# Minibinder design against a Clostridium PqqD family protein

The target is a PqqD family protein from Clostridium.

Target sequence: MNTKVYRRNITFRVRTISKRNILFGESKCFELNQIALMIWNELNGENTFDEIVCKISKEYNIDKDIVSKDAKNFIYEMVGKGVILEGE

Starting binder sequence: SQEEEDLEIVFRIFTLYSAYLENPKVRERIESKFPDLAELFNSELFEVEEIDLSSSEIEKIRKLLEKYEDEGLGKLYEEVKSQ

Co-folded model of the target and the binder:
Amino acid sequence: MNTKVYRRNITFRVRTISKRNILFGESKCFELNQIALMIWNELNGENTFDEIVCKISKEYNIDKDIVSKDAKNFIYEMVGKGVILEGE
Amino acid sequence: SQEEEDLEIVFRIFTLYSAYLENPKVRERIESKFPDLAELFNSELFEVEEIDLSSSEIEKIRKLLEKYEDEGLGKLYEEVKSQ
């Protein structure tokens, strides 16, 4: 729960195409909005959900509740698809 | 809209590209049956992350995908997408 950390599945990559952020790998393709890209960049296997939210909220001056909602939606969906991996 | 159609082309080409990189059977099939596509996937356009695809490049990719659509590329795309 609070202690889980999150890391990127190494088969997935991000590329900016015509000002859009495209996450692709394993024959899957997704567009990332700006907050999702910020989250993606913090997925190094060392940060919990709360640490990711706090880092983004502080660095970009975004309301913590907004970041938390977007992070929950993005991380939960991508863990379910194997794009983001959970660790202890 | 034109932006939506371009995005569909981008999704299609990068879906095929990730399969090309990751699946030897898909790679062999593309190299054998779709040599212009294999050539594109090995070009700097696809190997260098910092190259932004212009509208003109997206249109060239669209035409390449259309060229091979009925020669088995459409089937291949659906196969790799459904995994």

All structures and binding effects described here are computed predictions, not experimental measurements.

## The first helix and the loop beside target R15

The first variant combines S18D and L21H in the binder's first helix. S18 rests on target G25 and hydrogen-bonds to the backbone of target S27, while L21 grazes target R13. The variant underperforms the starting design badly in silico. No reliable complex emerges, so neither mutation can be singled out.

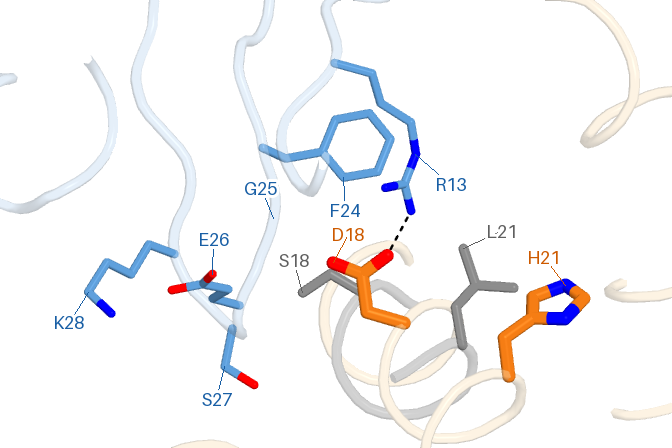
S18D and L21H near target R13 and F24 to K28, with old side chains in gray, new ones in orange and target residues in blue. Throughout, dashed lines are the polar contacts of just the one model drawn; some don't hold up in repeat predictions, and the text doesn't count them.

Y17W enlarges a binder ring that lies against target F24, and V48Q changes a loop residue whose backbone hydrogen-bonds to target R15. Predicted affinity is lower. The binder's placement becomes uncertain; tryptophan may fit poorly beside target F24, but the loop could also be responsible.

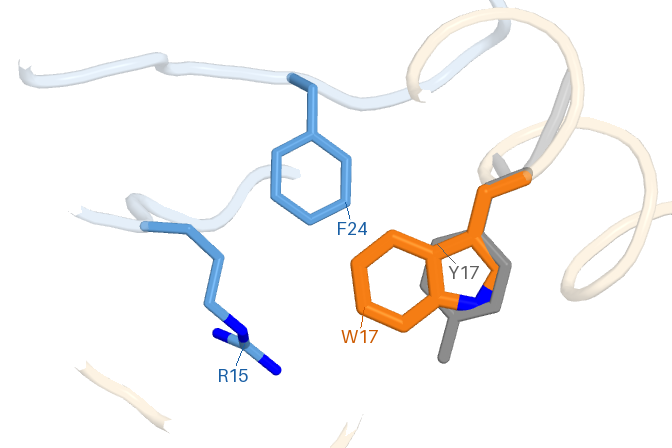
Y17W with target R15 and F24.

E49A and K81P replace peripheral binder residues: E49 brushes target V14 and R15, and K81, in the fifth helix, brushes target S27. The pair is predicted to impair binding severely. There is no dependable structure to inspect, though proline could disturb that helix.

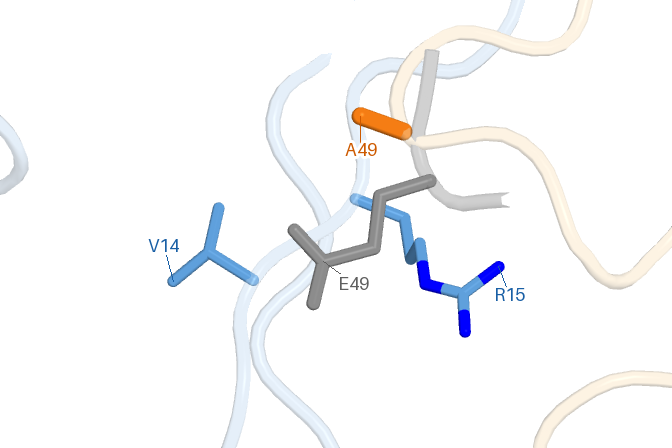
E49A with target V14 and R15.

E3D shortens the first-helix glutamate that forms a salt bridge with target R20, and V48W puts a bulky ring where the binder's backbone bonds to target R15. Predicted affinity is far lower. The model settles on no clear binding mode, possibly because the loop cannot accommodate tryptophan.

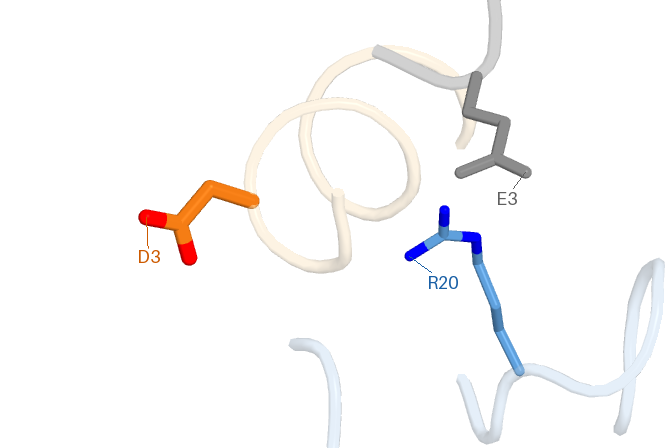
E3D with target R20, the variant superimposed on the earlier design's pose.

V48A and E49Q alter the same binder loop, where V48 bonds through its backbone to target R15 and E49 lightly touches target V14 and R15. Predicted affinity is about unchanged. A48 keeps the hydrogen bond and Q49 the light contacts, suggesting that neither the valine's bulk nor the glutamate's charge is needed at this stage.

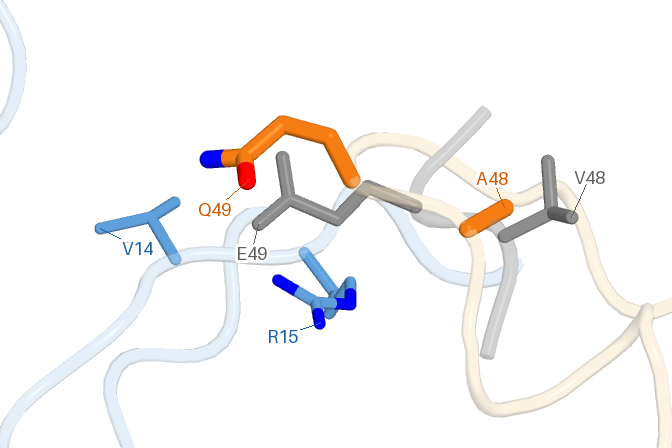
V48A and E49Q with target V14 and R15.

E3K reverses the binder charge paired with target R20, and L21Q makes the residue grazing target R13 polar. This variant underperforms in silico. Q21 gains a hydrogen bond to target R13, but K3 loses the salt bridge and hardly reaches target R20. Placing a positive charge near that arginine may outweigh the new bond.

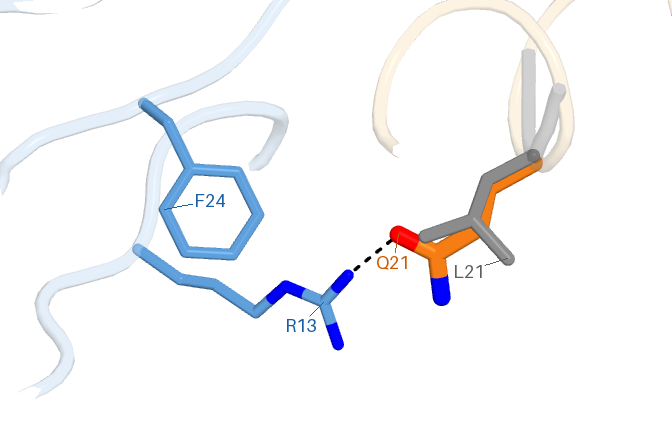
L21Q with target R13 and F24.

S18P and E22A remove the binder side chains that hydrogen-bond to the backbone of target S27 and E26, respectively. Binding is predicted to suffer greatly. No trustworthy pose results; neither replacement side chain can form such bonds, and proline probably strains the helix too. The starting sequence remains the working design.

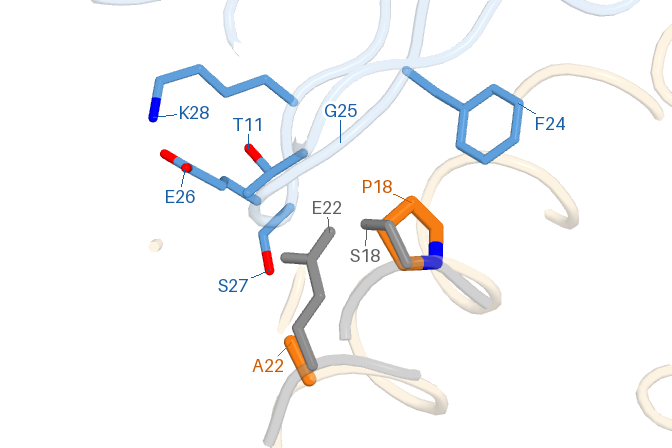
S18P and E22A with target T11 and F24 to K28.

## Outer helices and the packing around target F24

K33E and E57D lie in the binder's second and fourth helices, where neither original residue touches the target consistently. The variant outperforms in silico and becomes the working design. The new residues also make no lasting contact, but the binder's loop engages further: E49 forms a salt bridge with target R13, the I51 backbone bonds to target R15, and D52 packs against target I17. The effect appears indirect. Added negative charge may suit this arginine-rich surface, or the loop may settle differently.

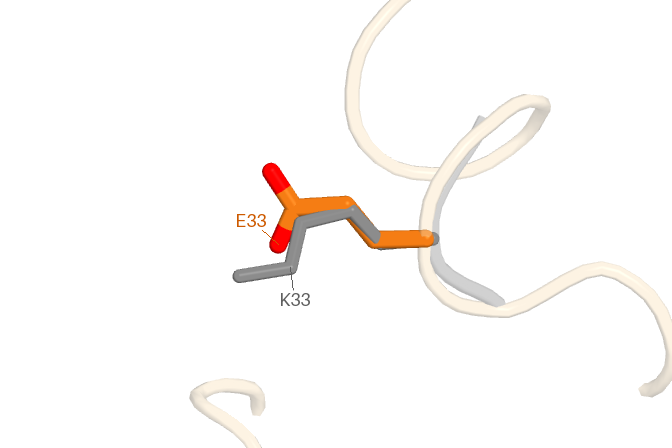
K33E, with no target residue close enough to be drawn.

F11Y adds a hydroxyl to the binder ring lying across target C29, F30 and E31, while L45N replaces a loop leucine whose backbone bonds to target R15. Predicted affinity falls sharply. The complex is too uncertain to read, although both mutations add polarity where nonpolar side chains may be needed for packing or folding.

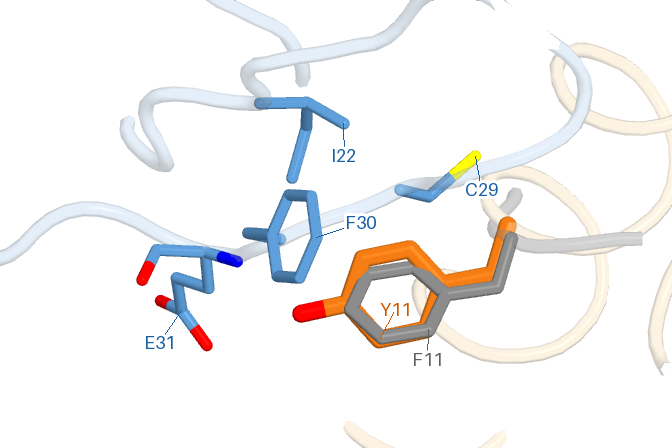
F11Y with target I22, C29, F30 and E31.

Y17F removes the hydroxyl from the binder ring against target F24, and E49L removes the charge paired with target R13. The variant underperforms by a wide margin in silico. F17 still meets target F24, while L49 lies against target R15 with no salt bridge. Binder L45 and I51 lose their backbone bonds to target R15, and D52 leaves target I17. A loosened loop is a likely cause, though Y17F may contribute.

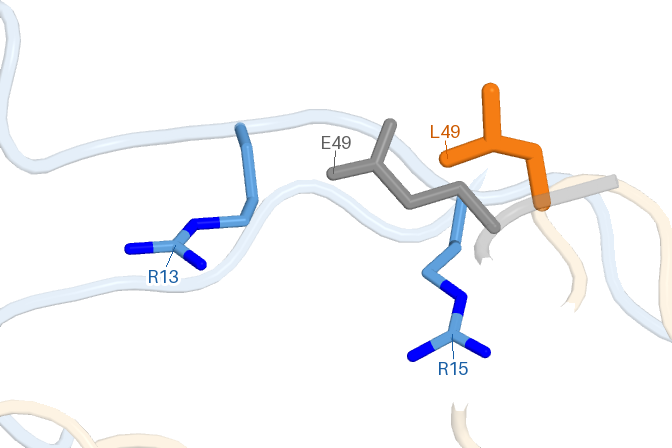
E49L with target R13 and R15.

E3D, which shortens the partner of target R20, is next paired with T15L, at a first-helix threonine resting on target S27. These mutations are predicted to impair binding heavily. The binder finds no convincing placement, perhaps because leucine is too large to sit against that target loop.

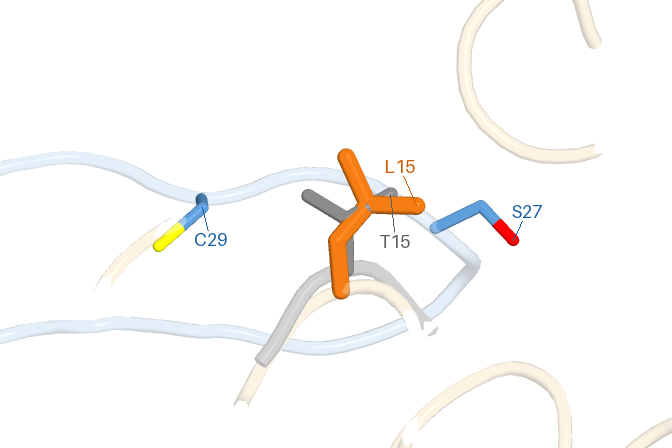
T15L with target S27 and C29.

## Around target R13 and the E26 loop

E22I replaces the binder glutamate bonded to the backbone of target E26, and V48S changes a residue bonded through its own backbone to target R15. Predicted affinity is much lower. S48 keeps its bond, but I22 merely packs against target T11 and E26. Binder S18 also loses its bond to the target E26 backbone, and F11 loses contact with target F30. Without its polar anchor, the helix may sit less well.

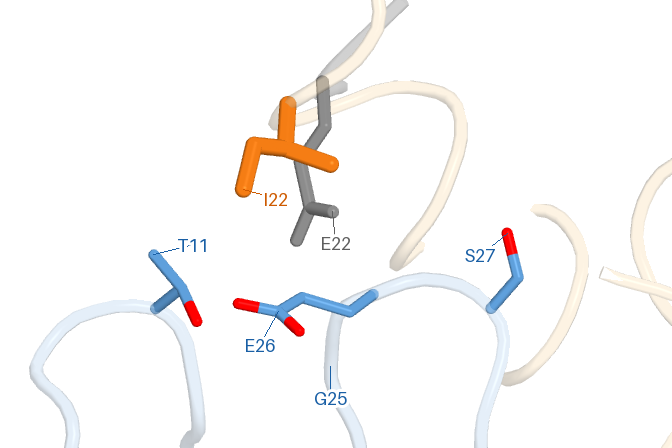
E22I with target T11, G25, E26 and S27.

E3D again shortens the binder residue bridging to target R20, now alongside L21E, at the leucine that skims target R13. Predicted affinity is higher, and both mutations join the working design. E21 forms a salt bridge with target R13, while D3 only grazes target R20 and binder V48 loses its backbone bond to target R15. The new bridge plausibly helps, though it is not tested alone. The result also suggests that E3D's earlier companions, V48W and T15L, drove those losses.

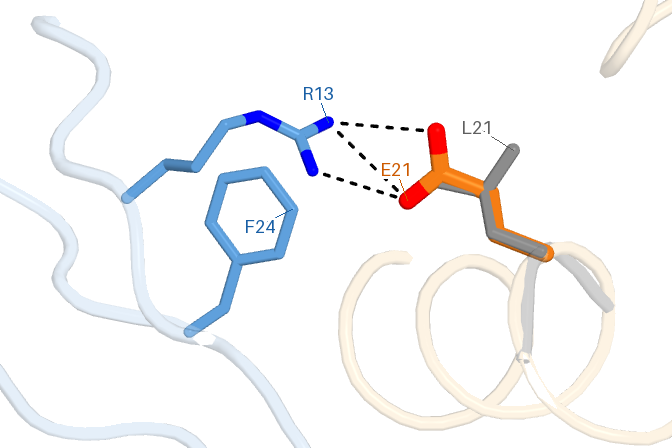
L21E with target R13 and F24.

E21R reverses the binder charge facing target R13, and I51Q changes a loop residue whose backbone bonds to target R15. The variant performs about equally in silico, and the working design stays. R21 packs against target R13 despite their like charges, Q51 keeps the backbone bond, and binder V80 gains contact with target S27. The salt bridge thus seems replaceable, perhaps by packing from a long side chain.

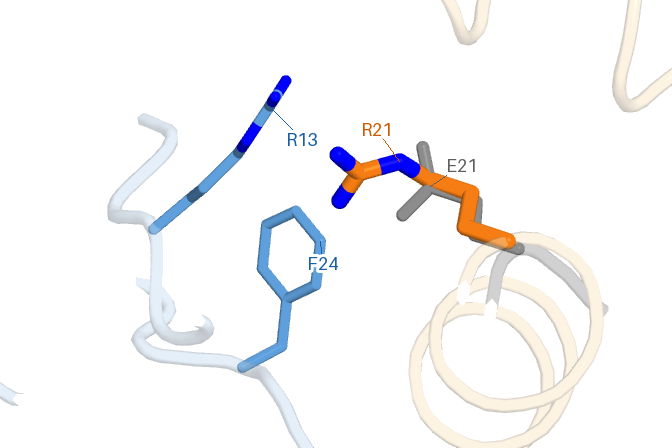
E21R with target R13 and F24.

S18D and E22R revisit the binder's grip on the target loop: S18 rests on target G25 and bonds to the backbone of target E26 and S27, while E22 bonds to that of target E26. Binding is predicted to weaken substantially. D18 keeps these contacts and adds target F24, but R22 trades its hydrogen bond for packing on target T11. Binder F11 shifts from target F30 and E31 toward target I22, while V10 gains target I17 and D52 gains target T16. As with E22I, losing the glutamate's bond may let the helix slip.

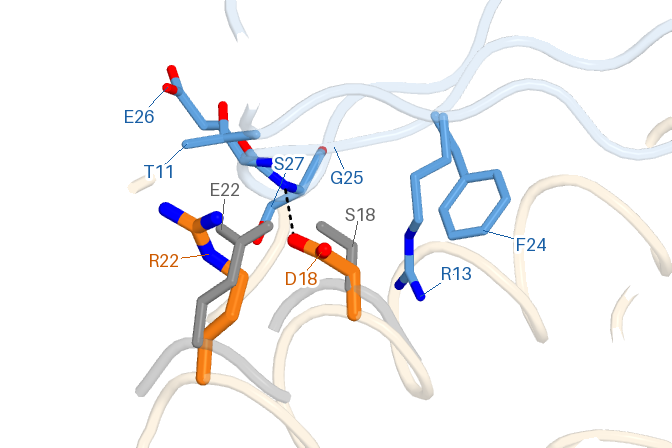
S18D and E22R with target T11, R13 and F24 to S27.

E21D shortens the binder's salt-bridge partner for target R13, and V48I enlarges a loop residue now only lightly touching target R15. Predicted affinity is lower, so neither is kept. D21 retains the bridge and I48 the light contact, but the loop rearranges. Binder E49 and I51 form backbone-to-backbone bonds with target T16, and E50 packs on it. Meanwhile L45 and I51 release target R15, and E49 loses its bridge to target R13. This arrangement seems less favorable, and either mutation could cause it.

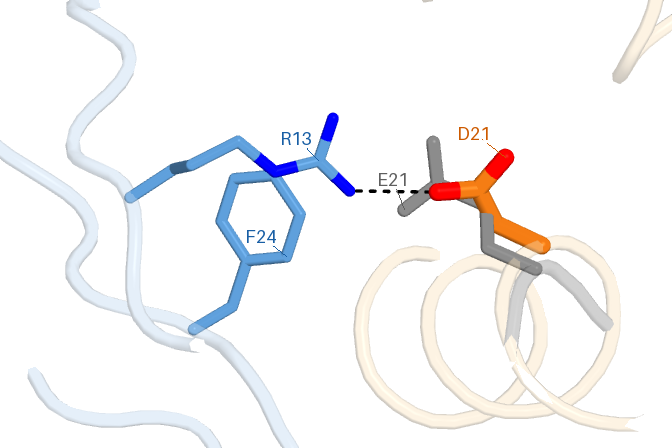
E21D with target R13 and F24.

## The whole interface

The best design carries E3D, L21E, K33E and E57D. It far outperforms the starting design in silico, and its interface is modelled with confidence.

Final binder sequence: SQDEEDLEIVFRIFTLYSAYEENPKVRERIESEFPDLAELFNSELFEVEEIDLSSSDIEKIRKLLEKYEDEGLGKLYEEVKSQ

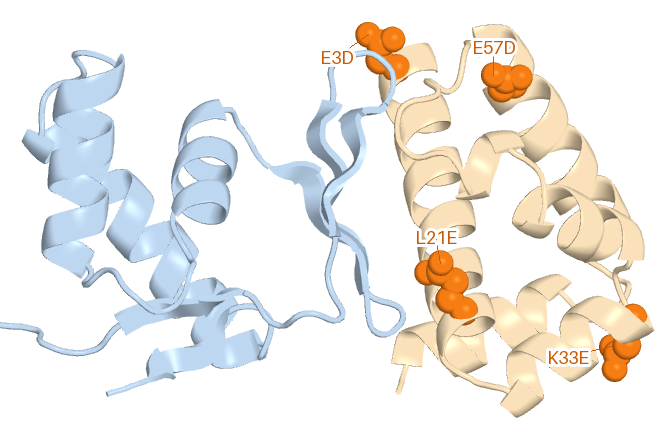
The final complex, with the target in pale blue, the binder in pale orange and side chains that differ from the start as orange spheres.

The predictions favor a helix that lays nonpolar and aromatic side chains across the target's strands. Binder L7 meets target R20, V10 meets target I22, and F11 covers target C29 to E31. Binder F14 lies on target R15, I17 and F24, with Y17 also against target F24. Of these, only F11 and Y17 are varied, always with a second mutation and without predicted benefit.

At the target's G25 to S27 segment, the predictions favor small polar residues at binder T15 and S18, and a glutamate at 22 that bonds to the backbone of target E26. Target R13 pairs with binder E21 and E49, although arginine at 21 is tolerated alongside I51Q. The salt bridge from binder position 3 to target R20 appears dispensable.

The binder's loop holds target R15 through the backbones of L45, F46 and I51, while D52 and L53 bond to target S18 and L53 packs on target I17. Mutations that displace this loop look best avoided, as do proline within helices, added bulk at binder positions 15 or 48, and replacement of binder E22.